Researcher: The target is a DUF2325 domain-containing protein from Peptostreptococcaceae.

Target sequence: MSIVIYGGHDRMERIYIDEAKKIGLKAKVYTYGRNDMTKSIGKSDMVLIFTDTISHKIASTISKEAKKKNIPVIVCHNSSKTSFKNTIKEFVS

Starting nanobody, numbered sequentially along the chain: ELQLVESGGGLVQAGGSLTVSCAASGRTSDIGAMAWSRQAPGKERELVAGIFNNGRAGYADTVKGRFTISRDNAKNTLYLQMNSLKPEDTAMYYCAASDGNVVDPIGGYDYWGQGTQVTVSG

Predicted complex (target, then binder):
Amino acid sequence: MSIVIYGGHDRMERIYIDEAKKIGLKAKVYTYGRNDMTKSIGKSDMVLIFTDTISHKIASTISKEAKKKNIPVIVCHNSSKTSFKNTIKEFVS
Amino acid sequence: ELQLVESGGGLVQAGGSLTVSCAASGRTSDIGAMAWSRQAPGKERELVAGIFNNGRAGYADTVKGRFTISRDNAKNTLYLQMNSLKPEDTAMYYCAASDGNVVDPIGGYDYWGQGTQVTVSG
């Protein structure tokens, strides 16, 4: 099962990937807005957006692309390890 | 205008079961993800369960294994089956919906119902 993560801090990227892996998620992380950032959405099982570290404009772009491709979006308002871990645990069953 | 109306709340003994329902009416084509949130007296509103339009569901740790969220898209109805109820489950249960396929733990939903009370005694 795969997840695409938008936002967070560069130094936290490995932490997000490792925490996701512990619960069976293969993660790809975009801590920074890029022109190609939405290409992975359509092949993913879900998208997570850190709203504390990514602009409203970028979050809107991601949400619209995910909606177009019918991909679930999870909002996480805090990019800390604890917040991320708790949030993804709610949606892995 | 999309309207959400909850029903099925009531008084239940600890260990018992209850199903709450949420009927959507009006502009139901706007519905993406749906969720149940709850608020107990003196506590913050919390996500209980969310369900995406493809049927993938997520649960708060406090209800996982005991509660099941489901939706019937033909009837535009959201359900929450609650089993093994505890006094700590006592709360007002709110139906929520987003016009995107977005679940938000803090409650950034576009549409909300008025709530149905669930009280667990014993």

Modeller: Every structure and every effect on binding here is computed by a prediction model, not measured.

Researcher: What does the first trial, p.Phe52Ile + p.Gly58Met in the binder's CDR2, do?

Modeller: The predicted effect is strongly negative against the starting design, which remains our reference, the best design so far. There, Phe52 rests against target Pro72, Val73 and Phe91, while Gly58 grazes target Glu90 and Phe91. The variant cannot be placed reliably, and either the lost ring or the added bulk could be responsible.

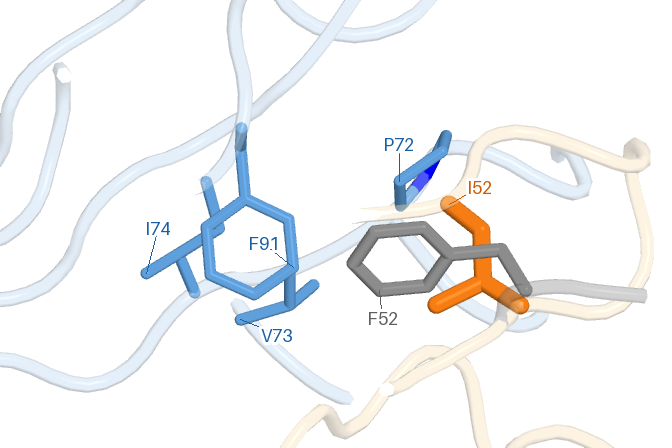
The p.Phe52Ile replacement is overlaid on the reference pose, with the old side chain gray, the new one orange, and target Pro72, Val73, Ile74 and Phe91 blue. Only one of the repeated predictions is pictured each time, with dashes for its possible hydrogen bonds; the text counts only contacts that most of the models share.

Researcher: And p.Asp104Phe in CDR3?

Modeller: Its predicted effect is negative. Asp104 lies against target Val75 and His77 and hydrogen-bonds to the histidine. The variant's pose is uncertain, but a phenylalanine side chain cannot make that bond, which may explain the loss.

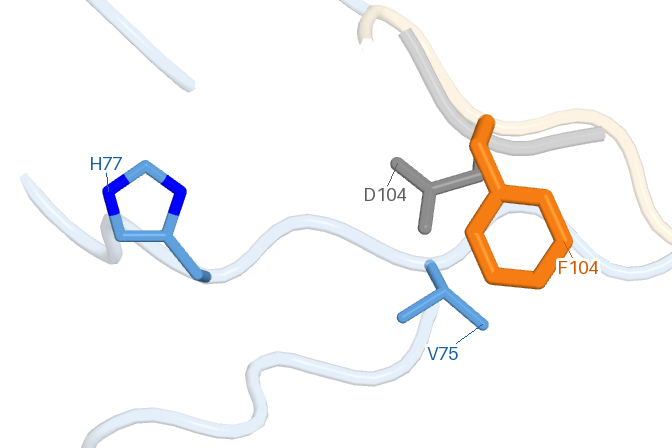
The p.Asp104Phe replacement is shown with target Val75 and His77.

Researcher: What about p.Gly58Lys + p.Gly100Leu, in CDR2 and CDR3?

Modeller: Together they have a negative predicted effect. Gly58 only brushes target Glu90 and Phe91, as Gly100 does target Lys67. Replacing glycine can crowd a loop or restrict its shape, but no dependable pose emerges, and neither replacement can be singled out.

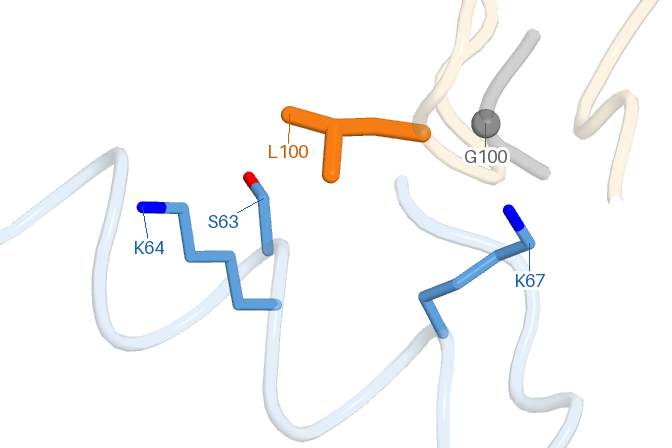
The p.Gly100Leu replacement appears beside target Ser63, Lys64 and Lys67.

Researcher: How does p.Tyr59Arg in CDR2 fare?

Modeller: It is neutral in the prediction. Tyr59 makes a backbone-to-backbone hydrogen bond with target Glu90, whereas arginine hardly reaches that residue. Despite their opposite charges, no salt bridge appears.

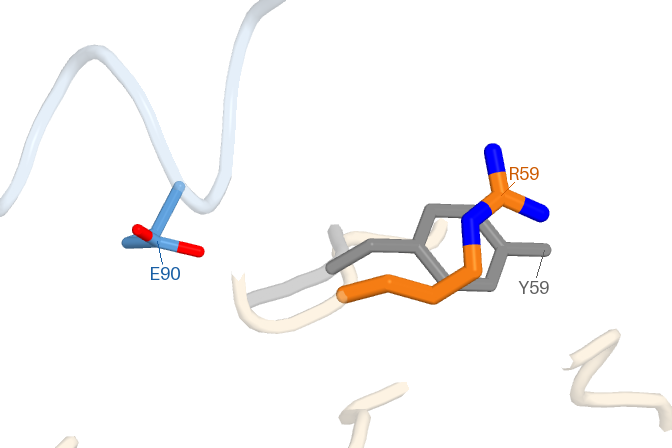
The p.Tyr59Arg replacement is shown with target Glu90.

Researcher: What happens with p.Val102Ile in CDR3?

Modeller: The predicted effect is neutral. Both side chains sit against target Val73, so isoleucine seems to preserve the hydrophobic contact without gaining from its extra carbon.

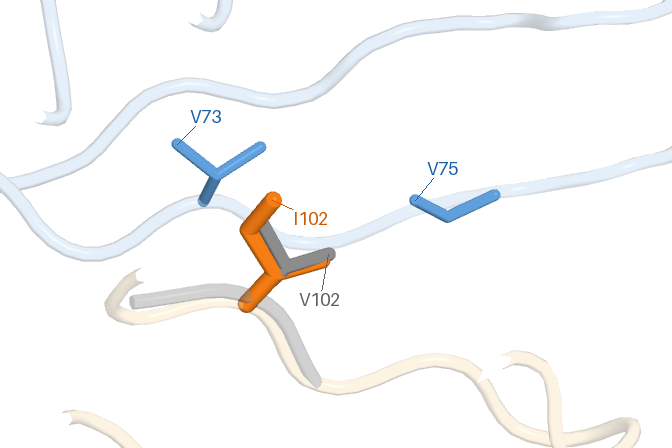
Target Val73 and Val75 are drawn beside p.Val102Ile.

Researcher: And p.Asp99Glu, in the same loop?

Modeller: Again the predicted effect is neutral. The backbone of Asp99 hydrogen-bonds to target Lys67, while glutamate makes only glancing contact with it. The longer side chain keeps the charge and brings no evident advantage.

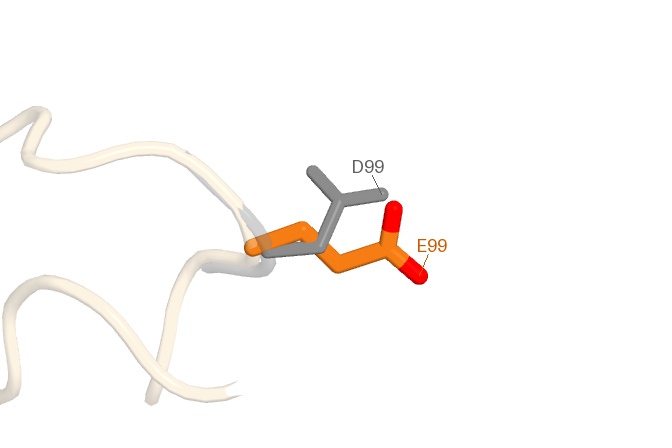
The p.Asp99Glu replacement is shown with no target residue near enough to draw.

Researcher: What does the CDR3 pair p.Val103Leu + p.Asp104Leu do?

Modeller: It has a large negative predicted effect. Val103 pairs its backbone with those of target Val73 and Val75, like an added strand, and touches target Phe91. No trustworthy pose remains. Leucine may support that strand less well at 103, and at 104 it cannot hydrogen-bond to target His77, but this trial does not separate the two.

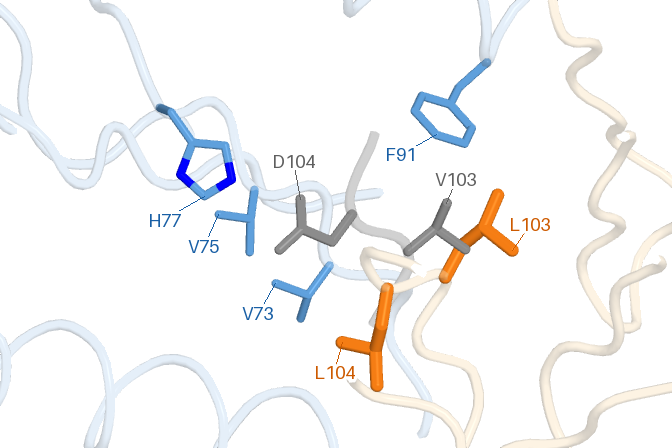
The pair p.Val103Leu + p.Asp104Leu appears with target Val73, Val75, His77 and Phe91.

Researcher: How about p.Val102Phe?

Modeller: The prediction shows a neutral effect. The ring extends valine's contact with target Val73 to Val75, while binder Asn53 and Asn54 settle against target Asn70 and Pro72, respectively. More contact does not necessarily improve a design.

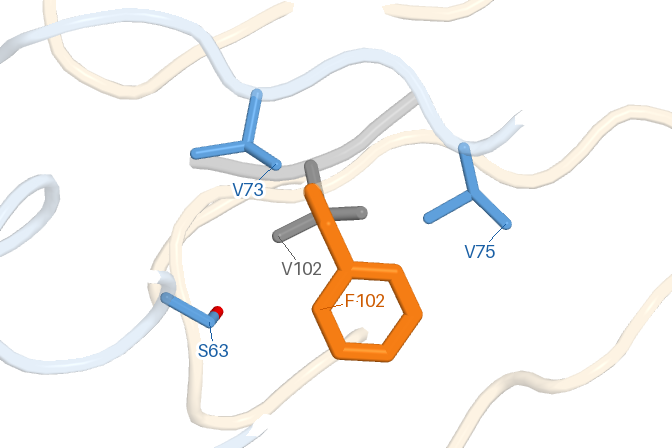
The p.Val102Phe replacement is shown with target Ser63, Val73 and Val75.

Researcher: And p.Tyr59Asn?

Modeller: Its predicted effect is neutral too. As with arginine, the backbone bond to target Glu90 fades to a faint contact. This suggests that neither the bond nor the tyrosine ring contributes much.

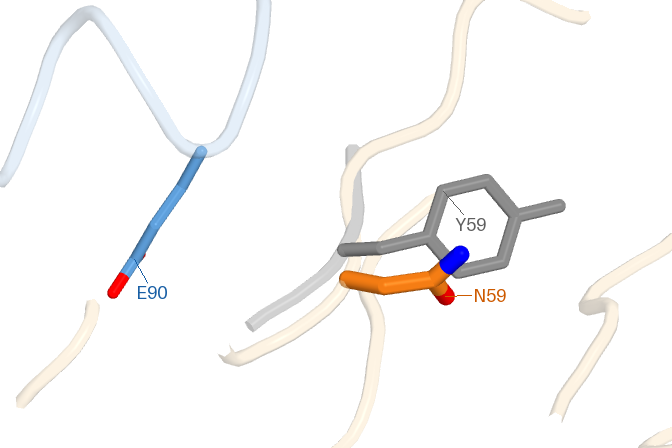
Target Glu90 is drawn beside p.Tyr59Asn.

Researcher: What comes of p.Asp104Ala?

Modeller: A strongly negative effect is predicted, and the binder has no reliable placement. Alanine cannot hydrogen-bond to target His77 and offers less surface to target Val75. Since bulky phenylalanine also loses ground, I infer that aspartate's polar group matters, beyond simply filling space.

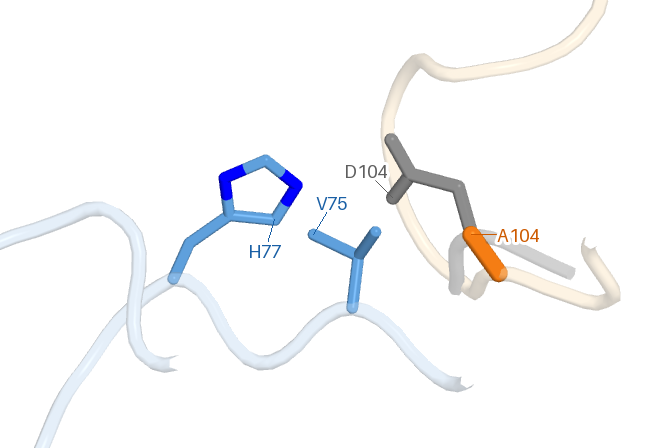
The p.Asp104Ala replacement is overlaid on the reference pose beside target Val75 and His77.

Researcher: What does p.Gly100Tyr do in CDR3?

Modeller: The predicted effect is neutral. Where glycine scarcely meets target Lys67, tyrosine lies along the target helix at Ser63, Lys64 and Lys67. There is evidently room for a large side chain, though the added contacts bring no gain.

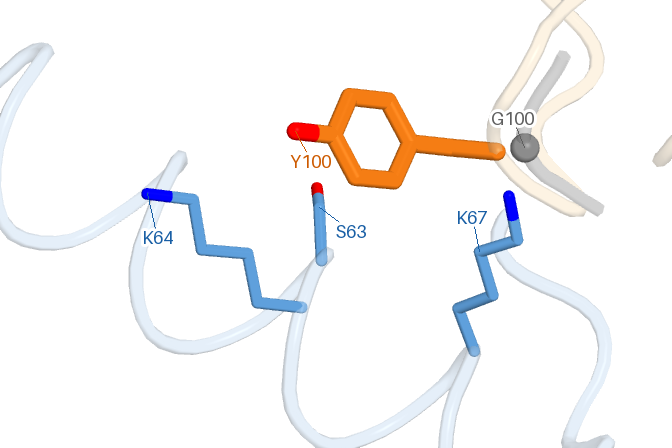
The p.Gly100Tyr replacement appears with target Ser63, Lys64 and Lys67.

Researcher: What about p.Asp99Leu + p.Val103Ile, both in CDR3?

Modeller: The predicted effect is positive, and this variant becomes the reference. Leu99 keeps the backbone bond to target Lys67. Ile103 keeps the backbone pairing with target Val73 and Val75 and the contact with Phe91. These unchanged contacts do not explain the gain, and neither replacement can take sole credit. Isoleucine does share valine's branching near the backbone, which generally suits strands.

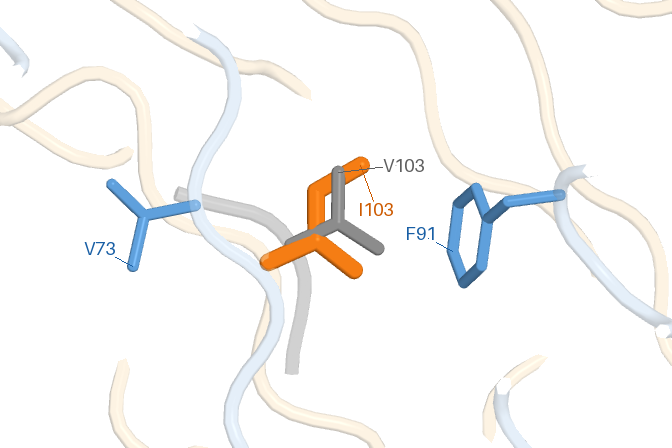
The p.Val103Ile replacement is shown with target Val73 and Phe91.

Researcher: On that reference, what do p.Ala57Ile + p.Ile106Tyr, in CDR2 and CDR3, do?

Modeller: Their combined predicted effect is neutral, so neither is kept. Ala57 skims target Glu90 and Phe91, while Ile57 has no consistent partner. Tyr106 retains isoleucine's contact with target His77 and adds Cys76. Binder Asn54 and Arg56 also gain contact with target Pro72, and binder Asn101 with target Lys67, without net benefit.

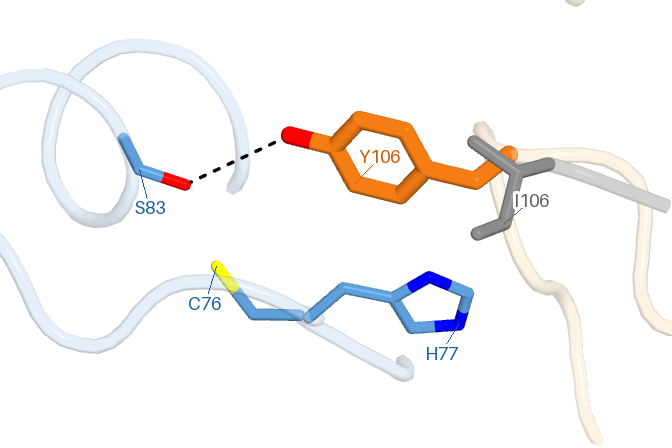
Target Cys76, His77 and Ser83 are drawn around p.Ile106Tyr.

Researcher: How does p.Phe52Leu fare?

Modeller: Its predicted effect is strongly negative. In the reference, Phe52 covers a hydrophobic patch of target Pro72, Val73, Ile74 and Phe91, and with leucine no convincing pose is found. Alongside the earlier isoleucine variant, this suggests that the patch needs a broad aromatic surface and that hydrophobicity alone is insufficient.

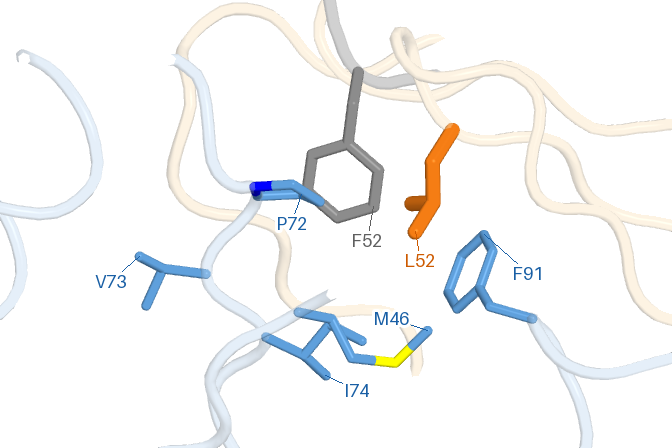
The p.Phe52Leu replacement appears with target Met46, Pro72, Val73, Ile74 and Phe91.

Researcher: And next to it, p.Asn53Ser?

Modeller: The effect is predicted to be neutral, and asparagine stays. Both residues hydrogen-bond to target Asn70, so the smaller polar side chain seems able to do the same job.

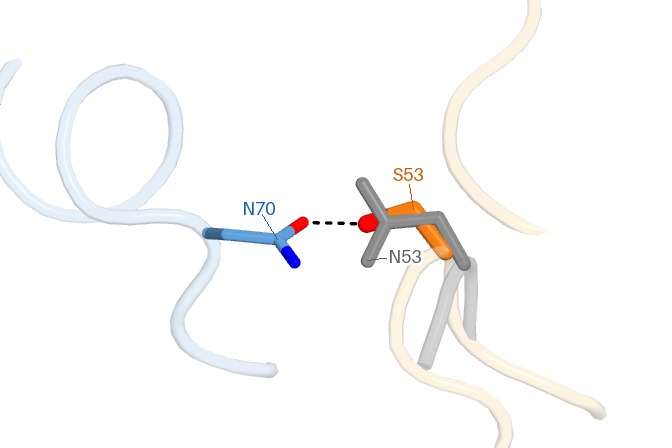
The p.Asn53Ser replacement is shown with target Asn70.

Researcher: What happens with p.Phe52Trp?

Modeller: The predicted effect is strongly positive, and the replacement joins the reference. Tryptophan keeps the contacts with target Pro72, Val73 and Ile74, trades Phe91 for Met46, and hydrogen-bonds to the backbone of Val73. Its larger ring and its NH donor, which phenylalanine's side chain lacks, plausibly suit a hydrophobic patch beside an exposed strand edge.

Other contacts shift too. Binder Leu47 now meets target Phe91 as binder Ile103 leaves it, and binder Asn54 reaches target Pro72. Binder Arg56 moves its hydrogen bond from the backbone of target Phe91 to that of Val92.

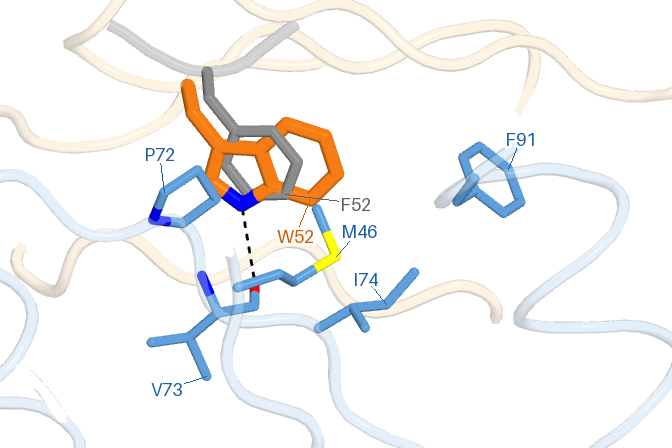
The p.Phe52Trp replacement appears with target Met46, Pro72, Val73, Ile74 and Phe91.

Researcher: What does p.Ile106Gly in CDR3 do?

Modeller: It has a positive predicted effect and is carried into the reference. Isoleucine leans on target His77, whereas glycine hardly touches it, so the contacts do not account for the improvement. Glycine might let the loop settle more easily, but that is conjecture.

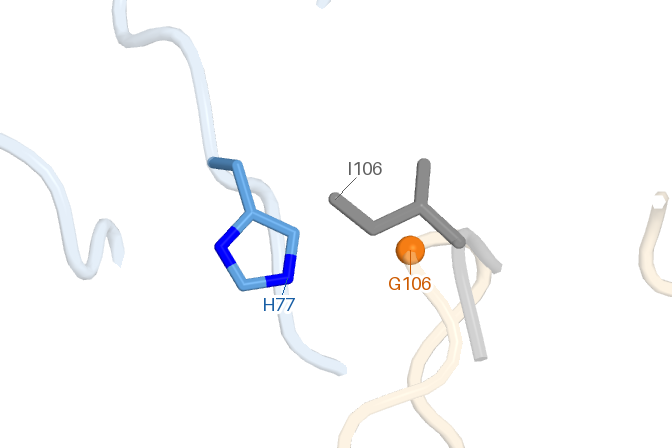
Target His77 is drawn beside p.Ile106Gly.

Researcher: Which design is best overall?

Modeller: The one carrying p.Phe52Trp + p.Asp99Leu + p.Val103Ile + p.Ile106Gly. Relative to the start, the predicted effect is strongly positive, and the interface is modelled with confidence.

Its sequence is: ELQLVESGGGLVQAGGSLTVSCAASGRTSDIGAMAWSRQAPGKERELVAGIWNNGRAGYADTVKGRFTISRDNAKNTLYLQMNSLKPEDTAMYYCAASLGNVIDPGGGYDYWGQGTQVTVSG

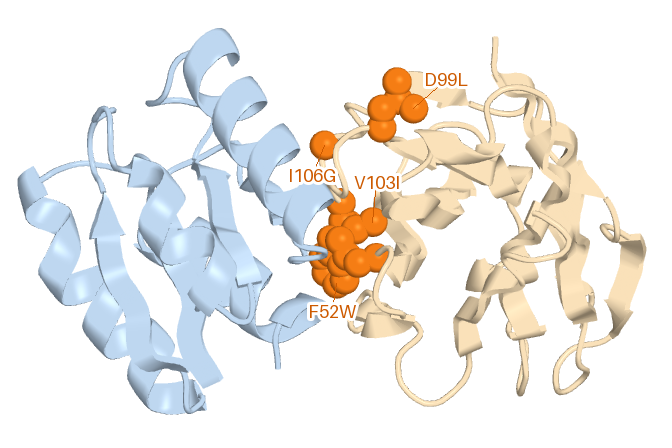
The whole final complex shows the target in pale blue and the binder in pale orange, with side chains that differ from the start as orange spheres.

Researcher: What does this target want from a binder?

Modeller: The predictions favor a binder that engages the target strand from Val73 to Val75 with both CDR2 and CDR3. Binder position 52 prefers a large aromatic, best of all tryptophan, which combines packing with a hydrogen bond to the target backbone. Position 103 supplies backbone pairing and accepts valine or isoleucine, with isoleucine favored in combination with Leu99. Position 104 prefers aspartate, bonded to target His77, and at 106 glycine is favored over isoleucine.

Binder positions 53, 59 and 102 tolerate the replacements tried, and 100 accepts tyrosine, but extra contact there brings no predicted gain. The predictions argue against aliphatic residues at 52 and nonpolar ones at 104. Larger residues at 58 and leucine at 103 also warrant caution, although they appear only alongside other replacements.